User: A leucine on the target lies beneath an arginine, a tyrosine and a valine of my 94-residue minibinder. The target is phosphatidylinositol 3-kinase regulatory subunit gamma-like isoform X1 from Haliotis, or possibly one domain of it.

Target: MHANGVKSSDDNMSDSHSYWAAIYYNSSNRDKANDIIRQLAEDGVFLVRDGTQGDKVLVVYADNKPRKFRIENVQGKYCLESNHEVVYSSVEELLHYYYTTFLPHYNVYLTTPFQLHPRFSSDMMW

Starting binder: SRRLFRRRFRIFRELAEGRQALLRRMFRAAREGREEEAEELAAAVEALQAEASSLLEEFISRLSPEEQARLRRYHAVQSSFMEFRLRVFRRERQ

Computed backbone of the complex, before any changes:
Amino acid sequence: MHANGVKSSDDNMSDSHSYWAAIYYNSSNRDKANDIIRQLAEDGVFLVRDGTQGDKVLVVYADNKPRKFRIENVQGKYCLESNHEVVYSSVEELLHYYYTTFLPHYNVYLTTPFQLHPRFSSDMMW
Amino acid sequence: SRRLFRRRFRIFRELAEGRQALLRRMFRAAREGREEEAEELAAAVEALQAEASSLLEEFISRLSPEEQARLRRYHAVQSSFMEFRLRVFRRERQ
Repeated sequence: MHANGVKSSDDNMSDSHSYWAAIYYNSSNRDKANDIIRQLAEDGVFLVRDGTQGDKVLVVYADNKPRKFRIENVQGKYCLESNHEVVYSSVEELLHYYYTTFLPHYNVYLTTPFQLHPRFSSDMMW
Repeated sequence: SRRLFRRRFRIFRELAEGRQALLRRMFRAAREGREEEAEELAAAVEALQAEASSLLEEFISRLSPEEQARLRRYHAVQSSFMEFRLRVFRRERQ
């Protein structure tokens, strides 16, 4: 065991592959992504999908429908397009910040990765 | 059974939601200069985390392997969120 005992930032920040697997919708079908979030219909339930420009898009249920937030990547630093003052070195870290701070324009926190919601079923992703 | 799983999952959701609410209060207290309150709230977050962790092995008994995996995954993901925010809080106090 190394004297530095401190786990890597990946270990300390999250179990990245497990967290990413719980939040990522790996499909080009953005209407289906919206449908999943709409079906779960609970404030703060969310997913991340790909955008059209190599960016990521956070989709969150807020104010009675799916709401989109672009995640910008500038040289490995991530922020929401709507709040450039909050910047992290990974999408996962950025999202963890928004568990404790309202999303821009809404009084909603992130709460639940979509695949972890008790009503989620894999057939919702067809 | 699915009824048992849904009931136990809801308890874990309530514990996670309670920790998130305490974390929000903790950061607010710190921003407003109430350091002793912030430290008490940090300890309360840790206490709820310990409670959730101690319940996990009991709650996965009698669940199917798939249900066990879902509850463990939920707990692990929500725990990593809490641990990250506590580390940020403590780093800011150095």

How do they fit together?

Model: That leucine is Leu116. The binder's third helix covers it and runs past the target's Tyr19 and His96, while its first helix reaches the target's Glu42, Tyr99 and Pro118. Every structure and binding effect here is a computational prediction, not a measurement.

User: What's mutating the binder's tyrosine 74 to tryptophan likely to do to binding?

Model: Likely diminish it. Either ring rests on the target's Leu116, but the binder shifts and loses hydrogen bonds to the target backbone at Tyr99 and His117. The larger ring may not fit the original arrangement.

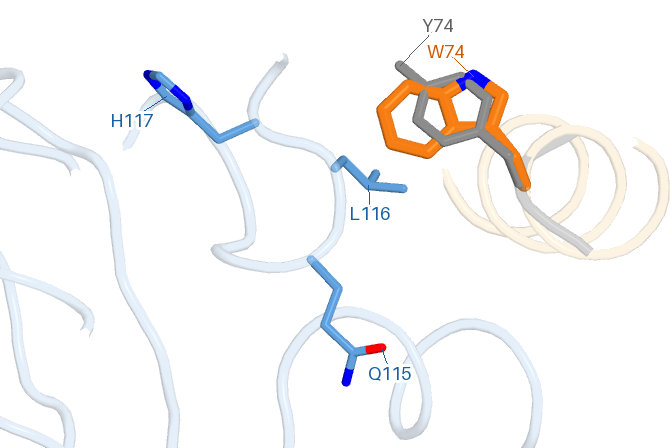
Tyrosine 74 to tryptophan near Leu116, with the old side chain gray, the new one orange and target residues blue. The close-ups each come from a single predicted structure, whose polar contacts are dashed; the discussion ignores those that don't recur across predictions.

User: If arginine 24 to tyrosine goes in, is the complex more or less stable?

Model: Much less stable, by prediction. This first-helix arginine hydrogen-bonds to the target's Tyr99 backbone and lies against its Thr100 and Tyr109. The variant cannot be placed reliably, so its contacts offer no explanation.

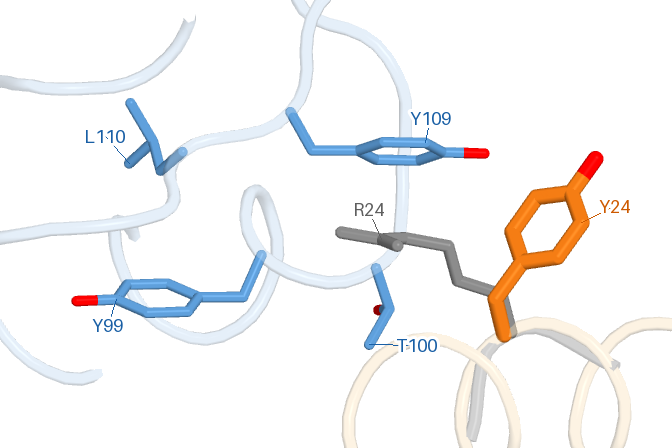
Arginine 24 to tyrosine, overlaid on the earlier pose near the target's Tyr99, Thr100 and Tyr109.

User: Does arginine 70 to glutamate with arginine 73 to proline retain, exceed or fall short of the starting binding?

Model: It falls short in the model. The arginines' hydrogen bonds to the target backbone at His117 and Ala21 vanish, neither replacement keeps a lasting contact, and the binder sits differently. Proline may disrupt the third helix, but either mutation could be responsible.

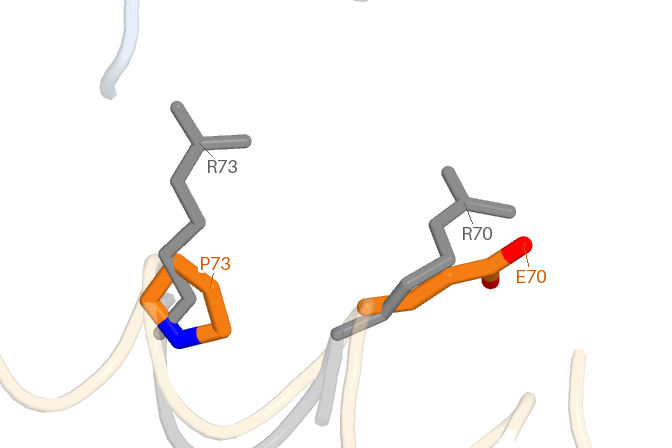
Arginine 70 to glutamate and arginine 73 to proline, with no target residue near enough to show.

User: Does arginine 24 to isoleucine improve binding?

Model: Yes, predicted binding improves, and this variant becomes the current lead. Isoleucine keeps the packing against the target's Thr100 and Tyr109, while the binder's Gln20 takes over the hydrogen bond to the target's Tyr99 backbone and adds one to its Leu110 backbone. A compact hydrophobic side chain seems to suit this patch.

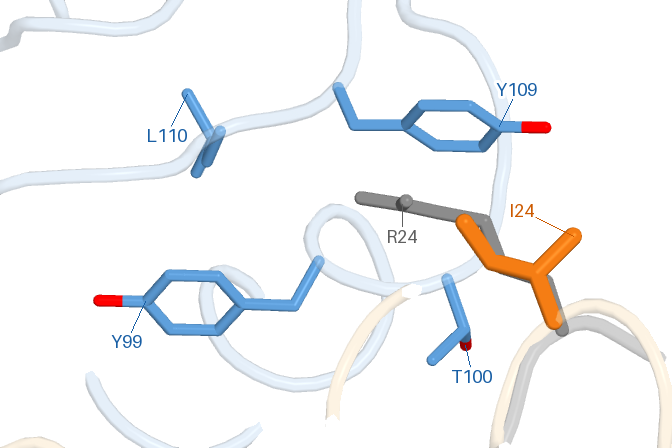
Arginine 24 to isoleucine beside the target's Thr100 and Tyr109.

User: In the model, does glutamine 20 to tyrosine with arginine 73 to tyrosine tighten or loosen the complex?

Model: It greatly loosens the modelled complex. In the current lead, both positions hydrogen-bond to the target backbone. The variant has no dependable pose, leaving each tyrosine's part unclear.

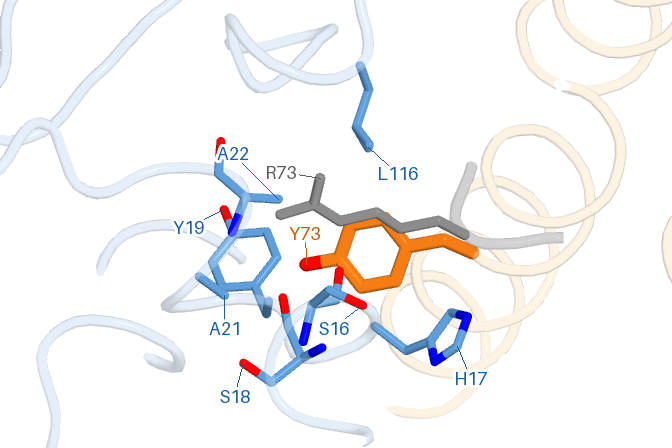
Arginine 73 to tyrosine, overlaid on the earlier pose near the target's Ala21, Ala22 and Leu116.

User: Is it correct that phenylalanine 9 to valine with tyrosine 74 to arginine outperforms the current lead?

Model: Incorrect; it is predicted to underperform badly. Valine loses the first helix's ring contact with the target's Pro118. In a different pose, arginine trades packing on the target's Leu116 for backbone hydrogen bonds at Gln115 and His117, which may be poor compensation for the lost rings.

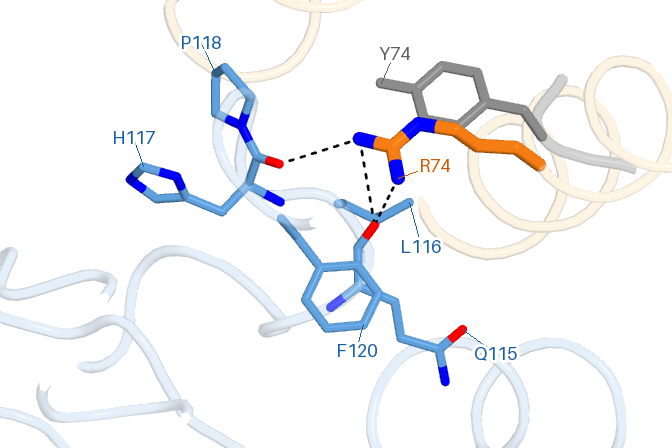
Tyrosine 74 to arginine near the target's Gln115, Leu116 and His117.

User: What's glutamine 20 to valine likely to do?

Model: Likely diminish binding sharply. Valine only grazes the target's Thr112, and the binder's Ile24 comes off the target's Thr100. Glutamine's amide probably matters because it can reach and hydrogen-bond to the target backbone at Tyr99 and Leu110, which valine's side chain cannot.

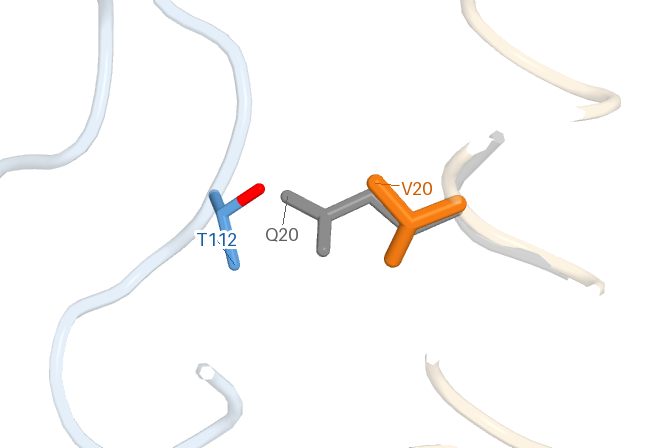
Glutamine 20 to valine near the target's Thr112.

User: With arginine 85 to tyrosine, is the complex more or less stable?

Model: Far less stable, as computed. Both side chains contact the target's His96, Tyr97 and Thr100 from the third helix, and tyrosine even adds backbone hydrogen bonds. The binder's Phe27 loses its contact with that threonine, but this hardly explains so large a drop.

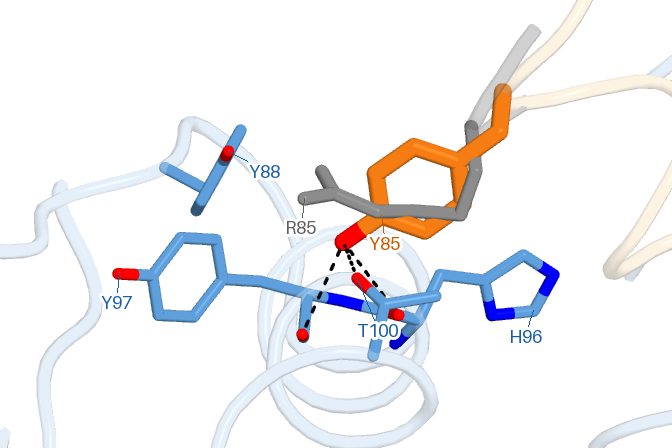
Arginine 85 to tyrosine beside the target's His96, Tyr97 and Thr100.

User: Does tyrosine 74 to phenylalanine with arginine 85 to glutamate match, exceed or fall short of the current lead?

Model: Its predicted binding falls short. The binder docks differently, with phenylalanine leaving the target's Leu116 and merely brushing its Gln115. Glutamate hydrogen-bonds to the target's His96 and Tyr99 instead of Thr100. The two effects cannot be separated.

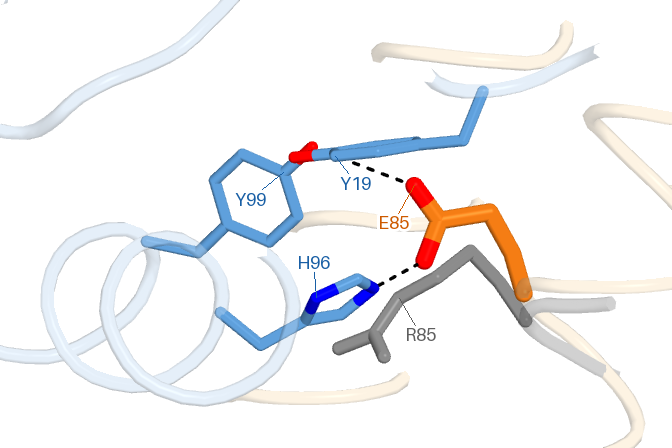
Arginine 85 to glutamate near the target's Tyr19, His96 and Tyr99.

User: Does glutamine 78 to valine improve binding?

Model: No, it makes predicted binding much worse. This third-helix position loses its hydrogen bond to the target's Thr111 backbone and scarcely reaches Leu116. The binder shifts, breaking its Arg13 salt bridge to the target's Glu42 despite new contacts elsewhere. Valine may be too short and branched.

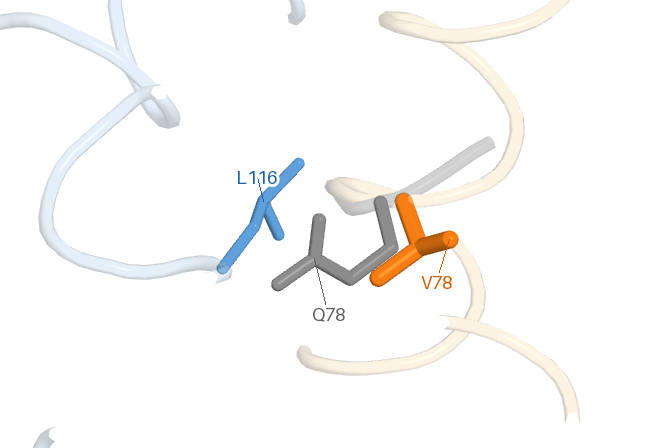
Glutamine 78 to valine near the target's Leu116.

User: Does tyrosine 74 to lysine tighten or loosen the modelled complex?

Model: The model has it loosening. Lysine only skims the target's Leu116 and Gln115, and the shifted binder loses hydrogen bonds to the target backbone at Thr111 and His117. Tyrosine's particular shape seems to help seat the helix.

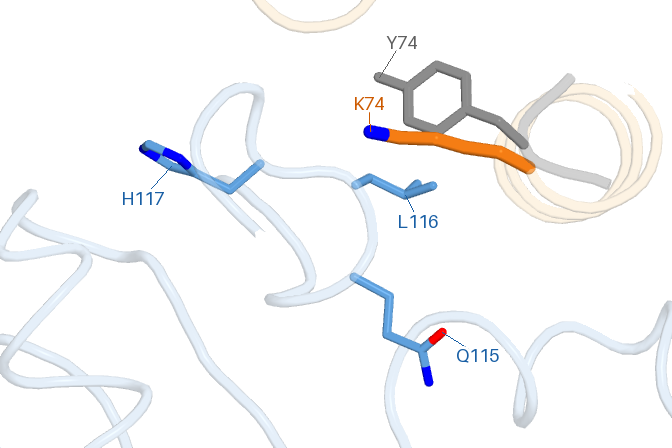
Tyrosine 74 to lysine near the target's Gln115 and Leu116.

User: Is it correct that arginine 70 to methionine with glutamine 78 to phenylalanine outperforms the current lead?

Model: Incorrect; its computed binding is far weaker. Hydrogen bonds to the target backbone at His117 and Thr111 give way to glancing contacts. The pair apparently gives up polar anchors without gaining real packing.

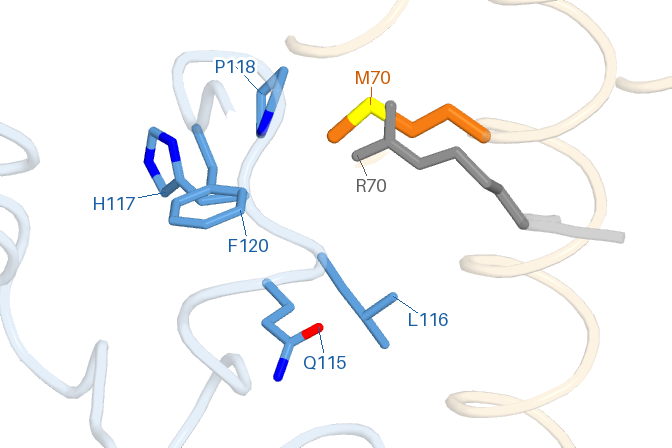
Arginine 70 to methionine near the target's Gln115, Leu116 and His117.

User: What's leucine 23 to alanine likely to do?

Model: Likely nothing, so leucine stays. Either side chain makes only marginal contact with the target's Thr100, suggesting this first-helix position is peripheral.

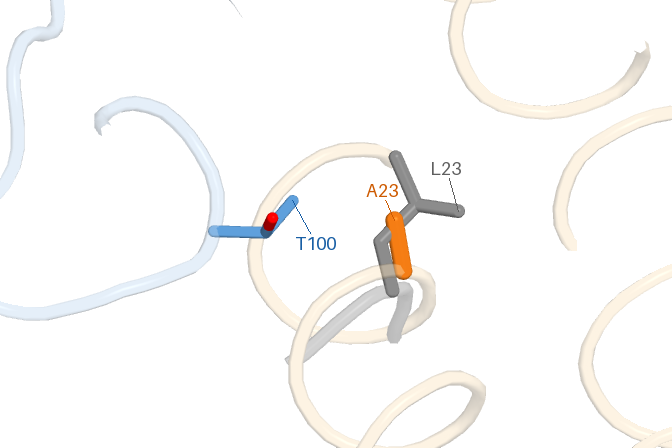
Leucine 23 to alanine near the target's Thr100.

User: If arginine 70 to phenylalanine goes in, is the complex more or less stable?

Model: Much more stable in the prediction, so it joins Ile24 in the current lead. A hydrogen bond to the target's His117 backbone is exchanged for packing against its Leu116. Covering that nonpolar side chain with a ring is probably worth more than the lost bond.

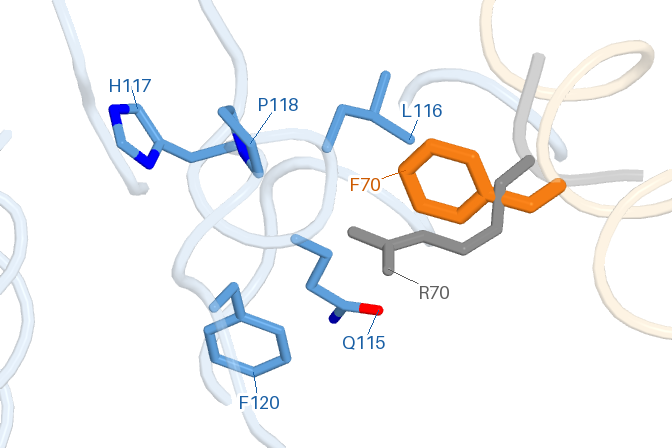
Arginine 70 to phenylalanine beside the target's Leu116, His117 and Pro118.

User: Does arginine 13 to lysine with phenylalanine 81 to valine retain, exceed or fall short of that binding?

Model: It exceeds it in the model, and both mutations are carried forward. Lysine keeps the salt bridge to the target's Glu42. Valine, on the third helix, still meets the target's His96 and Tyr99 and adds Tyr19. The binder's Arg2 and Phe5 gain contacts with the target's Met124 and Met125, while the binder's Arg73 loses its backbone hydrogen bond. Neither mutation can be credited alone.

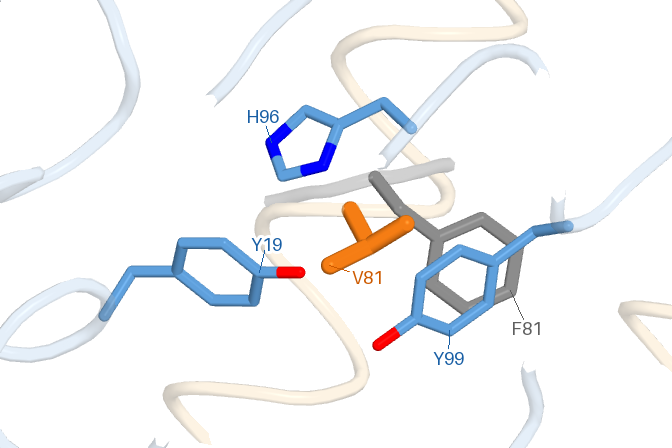
Phenylalanine 81 to valine among the target's Tyr19, His96 and Tyr99.

User: Does phenylalanine 9 to tyrosine with glutamate 67 to isoleucine improve binding?

Model: No, it's predicted to be roughly neutral, and neither is kept. Tyrosine rests on the target's Pro118 as phenylalanine does, and third-helix position 67 hardly reaches the target's Met125 either way.

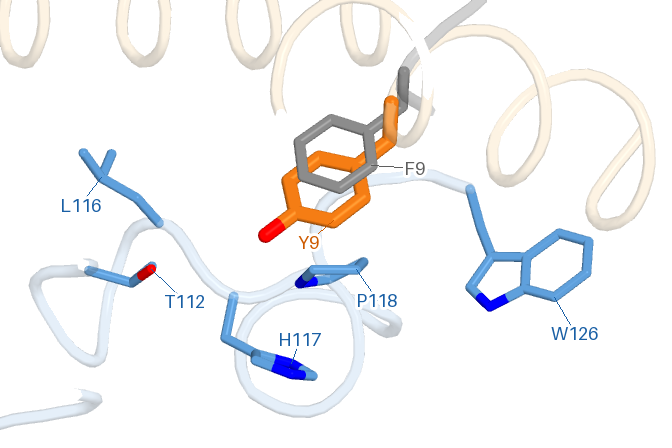
Phenylalanine 9 to tyrosine near the target's Pro118 and Trp126.

User: Does glutamine 78 to methionine tighten or loosen the complex?

Model: Neither; modelled binding is about unchanged, and glutamine stays. Methionine gives up the hydrogen bond to the target's Thr111 but leans on its Tyr99. A similarly long, flexible side chain can apparently compensate through packing.

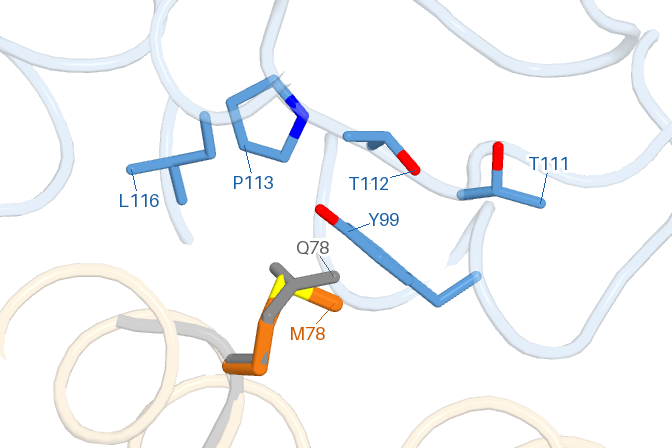
Glutamine 78 to methionine near the target's Tyr99, Thr111 and Leu116.

User: Is it correct that phenylalanine 70 to glutamate outperforms the current lead?

Model: Incorrect; it is expected to bind far more weakly. In the current lead, the ring nestles among the target's Leu116, His117, Pro118, Ser121 and Met125. With glutamate, no trustworthy pose emerges, plausibly because a carboxylate is costly to bury in this largely nonpolar patch.

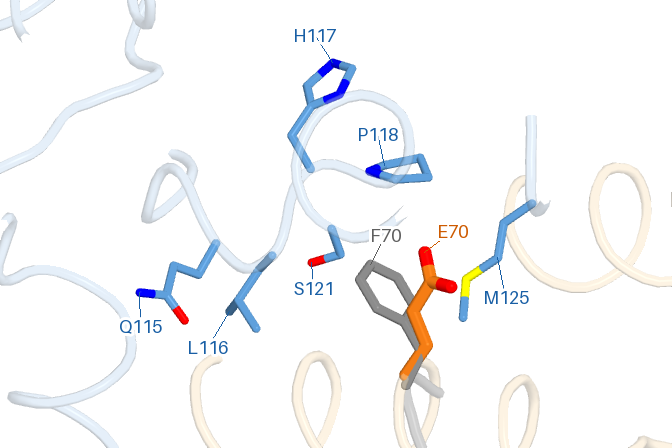
Phenylalanine 70 to glutamate, overlaid on the earlier pose near the target's Leu116, Pro118 and Met125.

User: Which design comes out best overall?

Model: The one combining arginine 13 to lysine, arginine 24 to isoleucine, arginine 70 to phenylalanine and phenylalanine 81 to valine. Its predicted binding is far better than the starting binder's, and its interface is modelled with confidence.

Final binder: SRRLFRRRFRIFKELAEGRQALLIRMFRAAREGREEEAEELAAAVEALQAEASSLLEEFISRLSPEEQAFLRRYHAVQSSVMEFRLRVFRRERQ

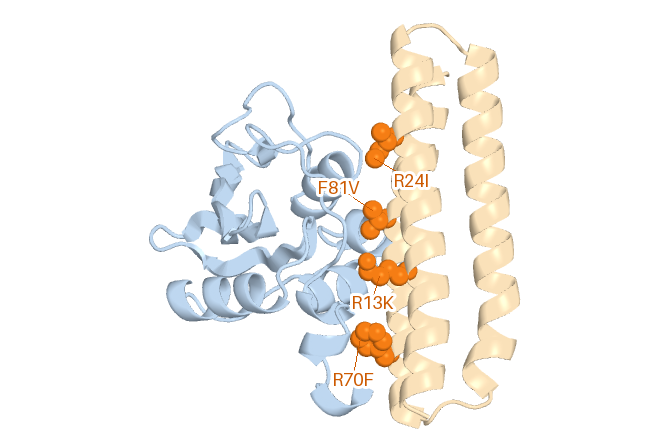
The final complex, with the target pale blue, the binder pale orange and the mutated side chains as orange spheres.

User: So what does this target want from a binder?

Model: The predictions favor aromatic cover for the target's Leu116, from binder Phe70 and Tyr74, and a compact hydrophobic residue at binder position 24 against the target's Thr100 and Tyr109. They also favor binder Gln20 for backbone hydrogen bonds, flexible glutamine or methionine at 78, and Arg85 beside the target's Thr100. Binder Lys13, facing the target's Glu42, and Val81, among the target's rings, are supported only as a pair. Binder position 23 tolerates alanine, and either phenylalanine or tyrosine seems acceptable at 9.

The predictions argue against valine at binder positions 20 or 78, tyrosine at 24 or 85, glutamate at 70, and tryptophan or lysine at 74. Hydrophobic side chains appear to help only where their shape fits the target's surface.